# Reading the interface between a minibinder and PilT

The target, pilus retraction motor protein PilT from Pseudomonadota: MRLLLDTHVLLWWLGDSPRLGPKARACFQRNDDELYASIVSLWEVAIKSRTGKIDATASLVAAHLADSAIPILPVELGHLNLLEQLPLIHRDPFDRMLVAQSLALSATIMTDDAMIGAYGVPTIAARE

The starting minibinder, 87 residues long: MSEKEKKMHRKFVLKAVINLKKRLKEEGPKKYPKREANRLIGQLKLLTEVVDEKKSKKIKKFIKKLVKKGNYIDEKMMDELEKIVKN

A model of the two together, with the target as the first chain:
């Protein structure tokens, strides 16, 4: 199974947060699941780190993803083409790009955000 | 790395160590899965670059111990780690 992590899930994993539920945590422990992060989540970290909303830097996150063998997906033109076709359900550019990348990768998004689920892409809850 | 980034890294690692210690108390001593162990080792390696030489040596010794024990962690090791990270 291919899993694309949303930004909060990524940070919960890296901080060993109890908010990451036991079923979601098990996905990080299995060898047969392909885990992916998006460069867009690092972009979100960089913006929110500067405003104090996140106590991490993009560089810290990137280094720990490499140690965890979680590749960071770049933004590609095909992702932008898919983004342009998404319905206008909400305005969060980070979430919308994650949805577009999940379609391109045929991945399930690990997230608790109902707005991501509203696009009709497969999701797995992170708090379970 | 700026002083702000160093503080942020130390705070982040300390919080992660505290969370791991709590989870260890609930689950008991165990061998940690490869991805979780590598995450901890990576956090500690970055920390060696922003702490004094005495702490850096202690952290490097802890990493060697963890690897030598096959990623097995008990409460004594977690107490040792918390002391090193806490200042």
């Amino acid at each position: 199974m291919r899993l694309l992590l949303d930004t909060h899930v990524l940070l919960w994993w890296l901080g060993d947060s109890p908010r990451l539920g036991p079923k979601a945590r098990a996905c990080f422990q299995r060898n047969d699941d392909e885990l992916y992060a998006s460069i867009v989540s690092l972009w979100e970290v960089a913006i929110k780190s500067r405003t104090g909303k996140i106590d991490a830097t993009a560089s810290l996150v990137a280094a720990h993803l490499a140690d965890s063998a979680i590749p960071i997906l770049p933004v590609e033109l095909g992702h932008l083409n898919l983004l342009e076709q998404l319905p206008l359900i909400h305005r969060d550019p980070f979430d919308r790009m994650l949805v577009a990348q999940s379609l391109a990768l045929s991945a399930t998004i690990m997230t608790d955000d109902a707005m991501i689920g509203a696009y009709g892409v497969p999701t797995i809850a992170a708090r379970e | 790395m700026s002083e702000k980034e160093k503080k942020m890294h130390r705070k982040f690692v300390l919080k992660a160590v505290i969370n791991l210690k709590k989870r260890l108390k609930e689950e008991g001593p165990k061998k940690y899965p490869k991805r979780e162990a590598n995450r901890l080792i990576g956090q500690l390696k970055l920390l060696t670059e922003v702490v004094d030489e005495k702490k850096s040596k202690k952290i490097k010794k802890f990493i060697k111990k963890l690897v030598k024990k096959g990623n097995y962690i008990d409460e004594k090791m977690m107490d040792e780690l918390e002391k090193i990270v806490k200042n």

The site on PilT includes W13, L14, G15 and D16, flanked by one patch around F28 and another running from D55 to I70. The binder meets it with helices 1 and 2. All structures and effects here are computed, so each verdict comes from a prediction of the interface rather than an experiment. Each variant is compared with its parent, the best design up to that point.

## The two helices around target W13 to D16

Problem: A variant changes R to W at position 35 and G to S at position 42. In helix 2, R35 lies against target W13, F28, L35, S68 and I70 and hydrogen-bonds to the F28 and S68 backbones. G42 grazes target H64 and D67. What does the pair do to the predicted strength of the complex?

Solution: It weakens it greatly. W35 contacts target W13, R25, F28 and Q29 without the backbone bonds, while S42 bonds to H64 and D67. Losing arginine's anchoring is a plausible cause, though neither substitution is tested alone.

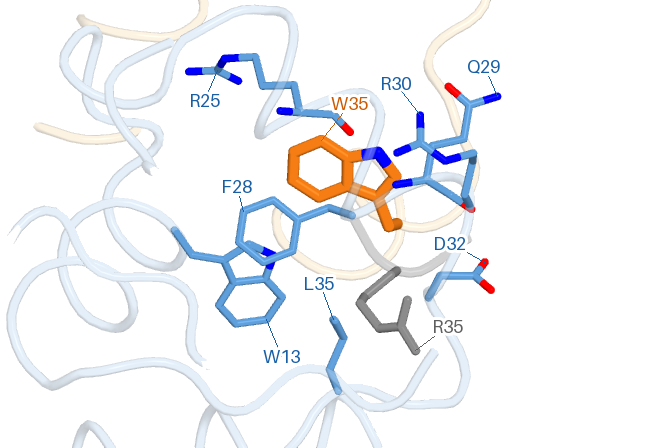
R to W at position 35, with the old side chain gray, the new one orange and target residues, including W13, F28 and Q29, blue. Each close-up shows one of several predicted models, with close polar atoms joined by dashes; the text goes by what most predictions agree on, which may be fewer bonds.

Problem: A16 in helix 1 rests on target G15. Is a variant with A to I at position 16 predicted to bind worse than the parent?

Solution: Yes, it is worse. I16 still meets G15, but binder F12 loses target A56 and L60, and new hydrogen bonds elsewhere do not compensate. The branched side chain probably crowds a close fit.

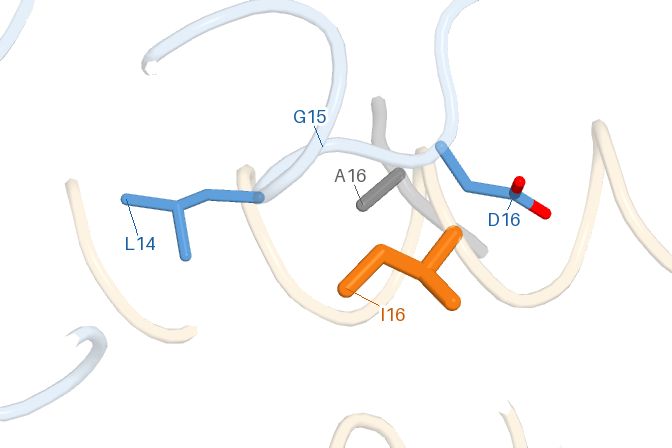
A to I at position 16, beside target L14, G15 and D16.

Problem: Binder R39 hydrogen-bonds to the target's W13 backbone, lies against W13 and L14, and forms a salt bridge with D16. Would the modelled binder bind better or worse after R to Y at position 39?

Solution: Far worse, apparently. No reliable bound arrangement emerges, so the new contacts are unknown. Tyrosine lacks the charge that pairs with D16, which may contribute.

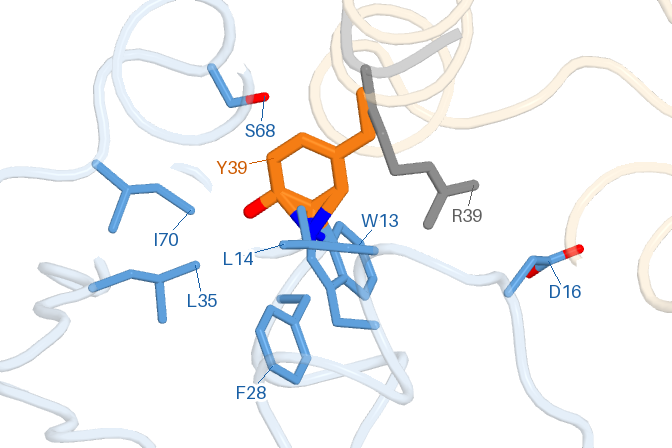
R to Y at position 39, with target W13, L14 and D16.

Problem: L46 in helix 2 only brushes target L60 and H64. What does L to T at position 46 do to predicted binding?

Solution: It strengthens binding, and T46 is carried forward. Threonine hydrogen-bonds to H64, suggesting that a small polar group suits this spot better than a loosely fitted leucine.

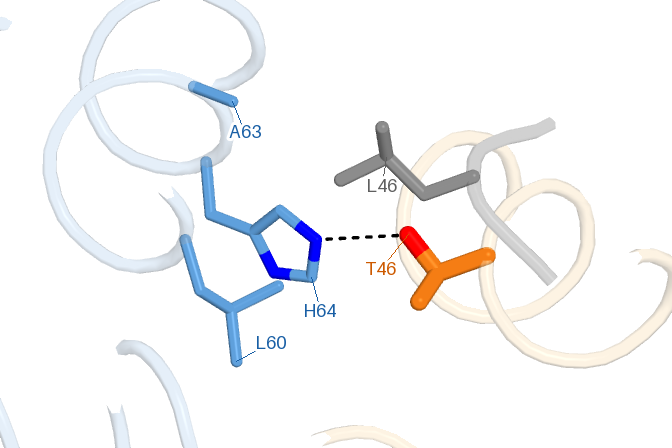
L to T at position 46, near target L60, A63 and H64.

Problem: A variant combines H to Y at position 9, E to T at position 36 and R to K at position 39. H9 contacts target T57 and L60, E36 contacts target W13 and Q29, and R39 holds W13, L14 and D16. What happens to the computed strength of the complex?

Solution: It falls. Y9 trades a hydrogen bond to T57 for one to target H64, T36 loses Q29 and scarcely reaches W13, and K39 keeps the backbone bond and salt bridge. The cost cannot be assigned to any one substitution.

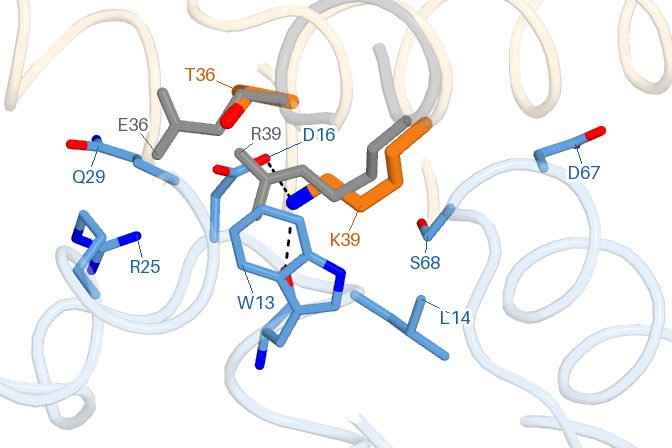
R to K at position 39 and E to T at position 36, with target W13, D16 and Q29.

## The margins and the middle of the site

Problem: V51, in a binder loop, makes no lasting contact with PilT. Is a variant with V to L at position 51 expected to bind worse than the parent?

Solution: No, it is equivalent, and the parent stays. Leucine also sits clear of the target, which probably explains the tolerance.

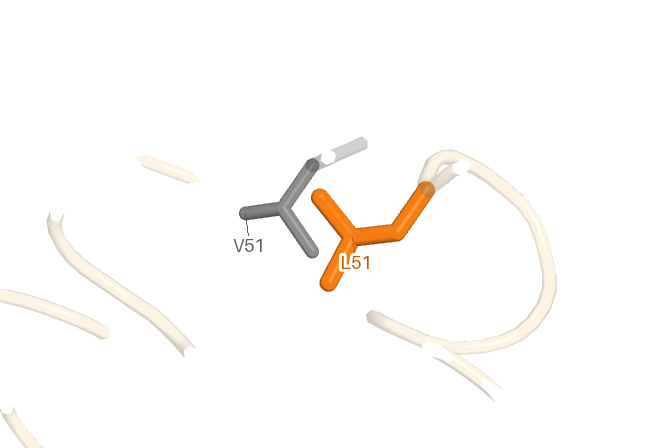
V to L at position 51, with no target residue near enough to draw.

Problem: Binder H9 bonds to target T57 and touches L60, while binder N38 skims target D67. Would predicted binding be better or worse after H to K at position 9 and N to R at position 38?

Solution: Neither, it should be similar, and the pair is not kept. K9 retains L60 but loses the T57 bond, and R38 bonds to the D67 backbone. The effects may cancel, or both may be small.

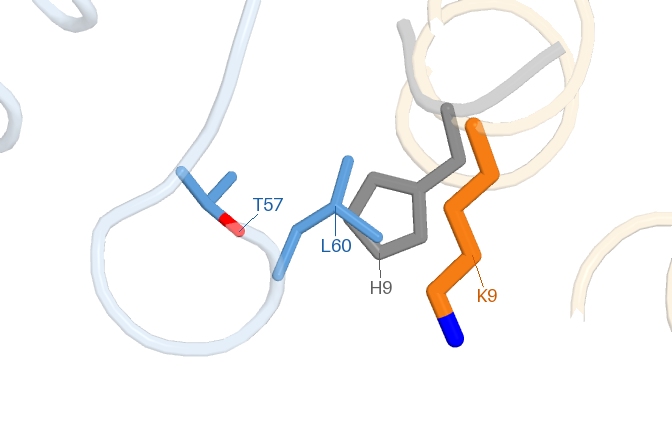
H to K at position 9, beside target T57 and L60.

Problem: A variant carries V to L at position 13, Y to L at position 32 and V to L at position 51. V13 in helix 1 grazes target H64, and the two loop residues have no stable target contact. What does this do to modelled binding?

Solution: It strengthens binding, and all three leucines are carried forward. The contacts are essentially unchanged and do not explain the gain. L51 is neutral alone, which points tentatively to position 13 or 32.

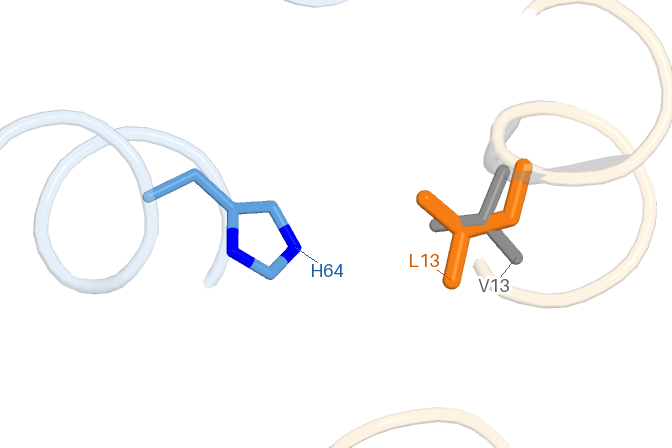
V to L at position 13, near target H64.

Problem: Binder N38 lightly touches target D67, and binder R39 bonds to target W13 and D16. What do N to D at position 38 and R to I at position 39 do to the predicted strength of the complex?

Solution: They weaken it greatly. I39 touches target W13, L14 and S68 but makes neither the backbone bond nor the salt bridge. That loss is a likely cause, though placing acidic D38 near D67 could also hurt.

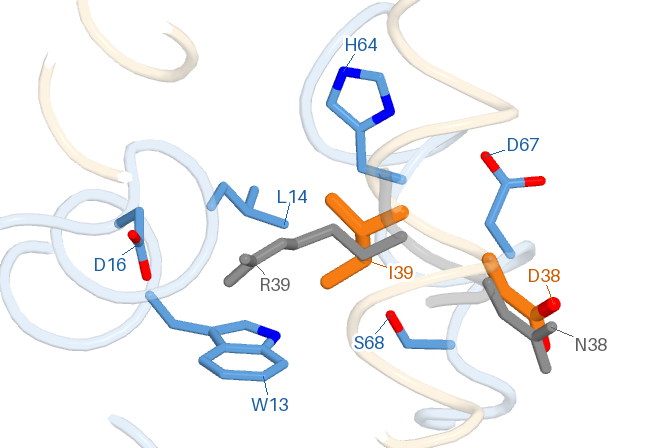
R to I at position 39 and N to D at position 38, with target W13, D16 and D67.

## The flanks near target D55 and F28

Problem: In helix 1, M8 rests against target D55 and A56, while K21 has no regular partner on PilT. Is a variant with M to Q at position 8 and K to L at position 21 predicted to bind worse than the parent?

Solution: No, it is better, and both substitutions are kept. Q8 hydrogen-bonds to target S49 and touches T57, while L21 stays off the interface. Binder L13 now reaches target L60, and T46 regains its bond to target H64. The benefit may come partly from this adjusted fit, and either substitution could be responsible.

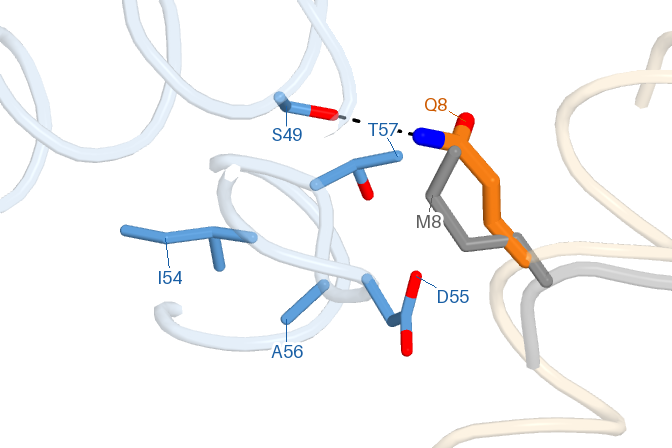
M to Q at position 8, among target S49, D55, A56 and T57.

Problem: Binder H9 contacts target T57 and L60, and binder E36 now sits near the like charge of target D16. Would the modelled binder bind better or worse after H to F at position 9 and E to Y at position 36?

Solution: Neither, so the parent stays. F9 lies against target S59 and L60. Y36 meets target W13, F28 and Q29 and bonds to the R25 backbone. Binder R35 and R39 lose contacts with target A69 and L14 respectively, perhaps offsetting those gains.

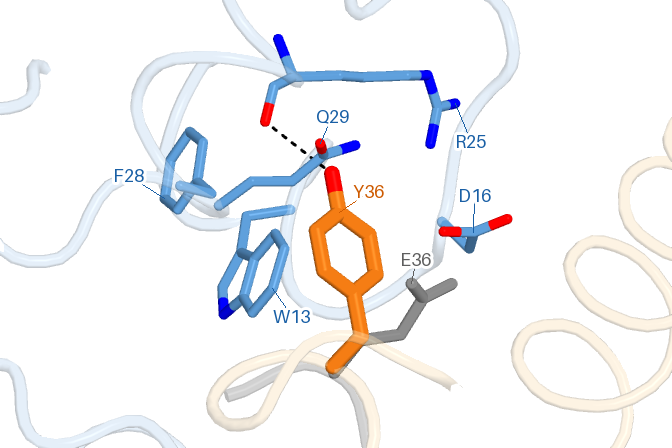
E to Y at position 36, with target W13, R25, F28 and Q29.

Problem: The parent still has E36 near target D16. What does E to Y at position 36 do to predicted binding on its own?

Solution: Nothing notable; binding holds steady and E36 stays. Y36 makes the same new contacts, and binder R39 again loses target L14. Added aromatic contact here seems to bring no net benefit.

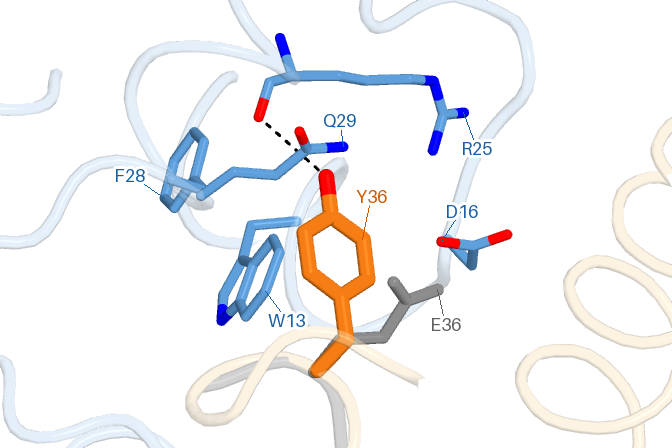
E to Y at position 36, near target W13, D16 and F28.

## The face toward target D55 to D67

Problem: Binder L13 leans on target L60. What does L to A at position 13 do to the computed strength of the complex?

Solution: It weakens it. Alanine makes no lasting target contact, probably because it is too short to reach this hydrophobic partner.

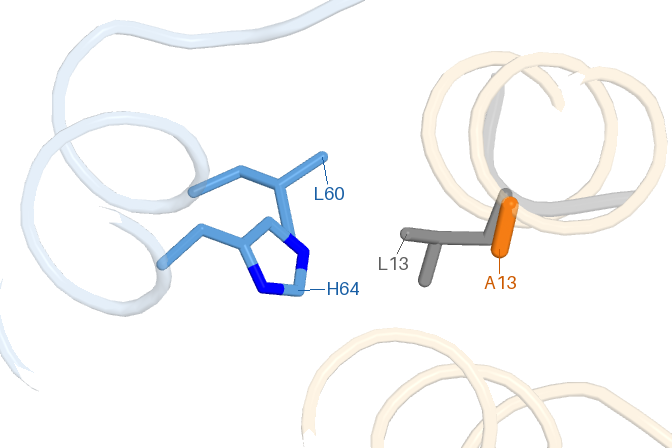
L to A at position 13, near target L60 and H64.

Problem: Binder Q8 bonds to target S49 and touches T57. Is a variant with Q to D at position 8 expected to bind worse than the parent?

Solution: No, it is equivalent, and Q8 stays. D8 loses the S49 bond and sits against target D55 despite their like charges, suggesting a forgiving position.

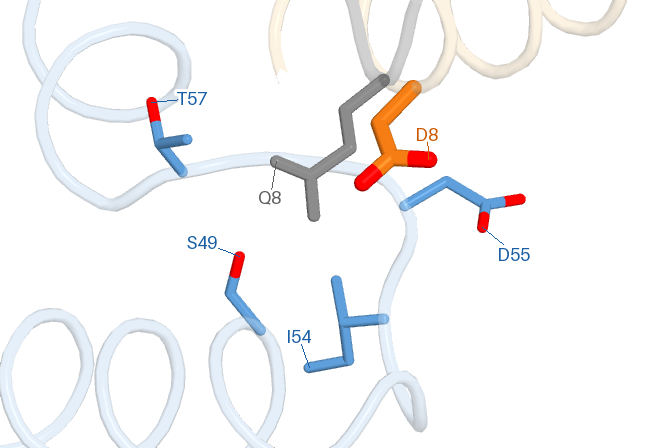
Q to D at position 8, with target S49, D55 and T57.

Problem: Would predicted binding be better or worse after Q to A at position 8, which trims the side chain that meets target S49 and T57?

Solution: Neither, it should be similar, and the parent stays. A8 simply touches target D55, so the S49 bond appears dispensable.

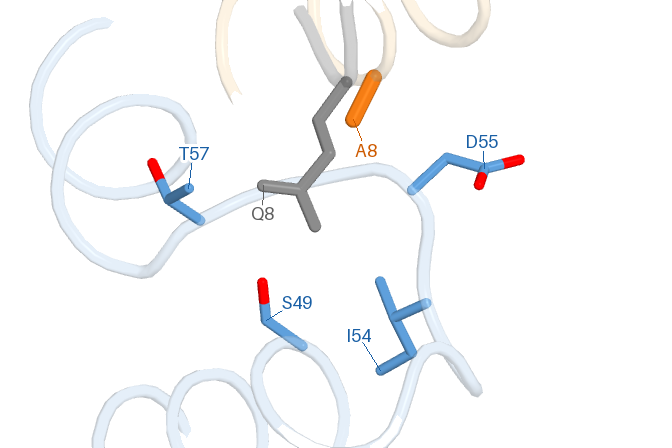
Q to A at position 8, with target S49, D55 and T57.

Problem: A variant combines Q to N at position 8, L to V at position 20 and G to N at position 42. Q8 meets target S49 and T57, L20 touches target D16 and bonds to it through its own backbone, and G42 grazes target H64 and D67. What happens to modelled binding?

Solution: It weakens. N8 touches target D55, V20 loses the bond to D16, and N42 contacts D67 and bonds to H64. Binder F12 also loses target L60. A looser hold on D16 or crowding at position 42 could be responsible.

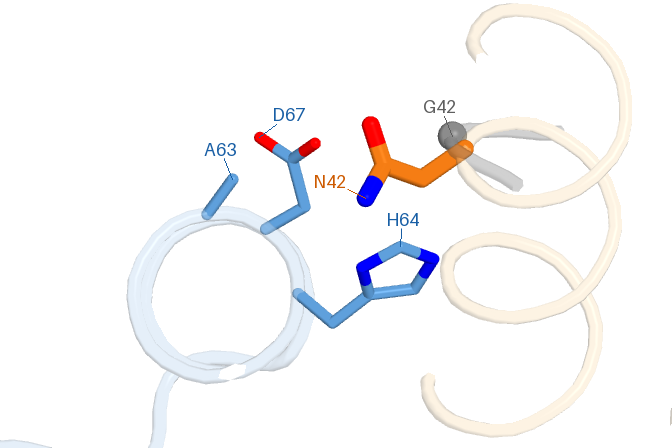
G to N at position 42, beside target A63, H64 and D67.

Problem: The parent's Q8 still contacts target S49 and T57. What does Q to N at position 8 alone do to the predicted strength of the complex?

Solution: Nothing notable, and Q8 stays. N8 again touches target D55. The preceding loss therefore probably comes from V20, N42 or both.

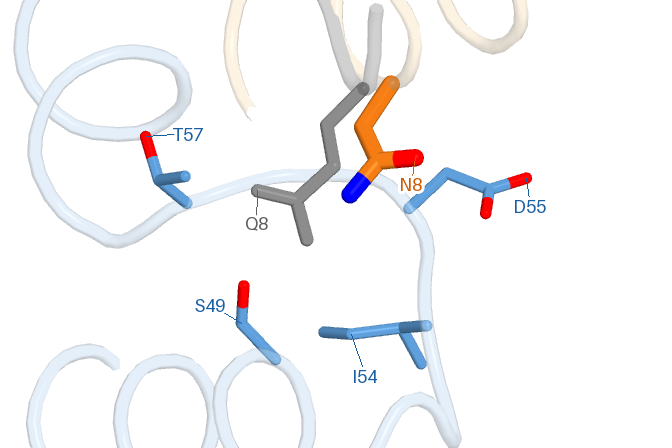
Q to N at position 8, with target S49, D55 and T57.

## The whole interface

The best design carries Q8, L13, L21, L32, T46 and L51 and is predicted to bind far better than the start, with a confidently modelled interface.

Its sequence: MSEKEKKQHRKFLLKAVINLLKRLKEEGPKKLPKREANRLIGQLKTLTEVLDEKKSKKIKKFIKKLVKKGNYIDEKMMDELEKIVKN

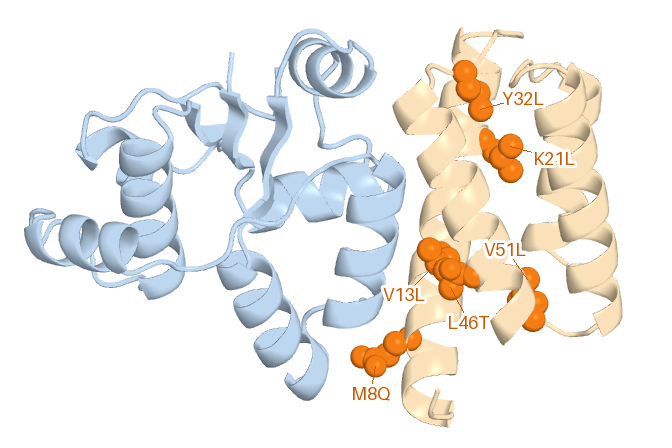
The final complex, with the target pale blue, the binder pale orange and side chains that differ from the start as orange spheres.

The predictions favor arginines at binder positions 35 and 39, the first bonding to the target backbone at F28, S68 and A69, the second engaging W13 and D16. Every variant replacing either is predicted to bind worse, though only tyrosine at 39 is tested alone. They also favor a small alanine at 16 against target G15, a hydrophobic leucine at 13 reaching target L60, and a polar threonine at 46 bonding to target H64.

Binder position 8 accepts Q, D, A or N, and position 36 accepts E or Y, so an extra contact need not improve predicted binding. The predictions argue against bulk at 16, truncation at 13 and uncharged replacements at 39. More tentatively, they favor keeping binder L20 and G42 and leaving F12 seated against target L60.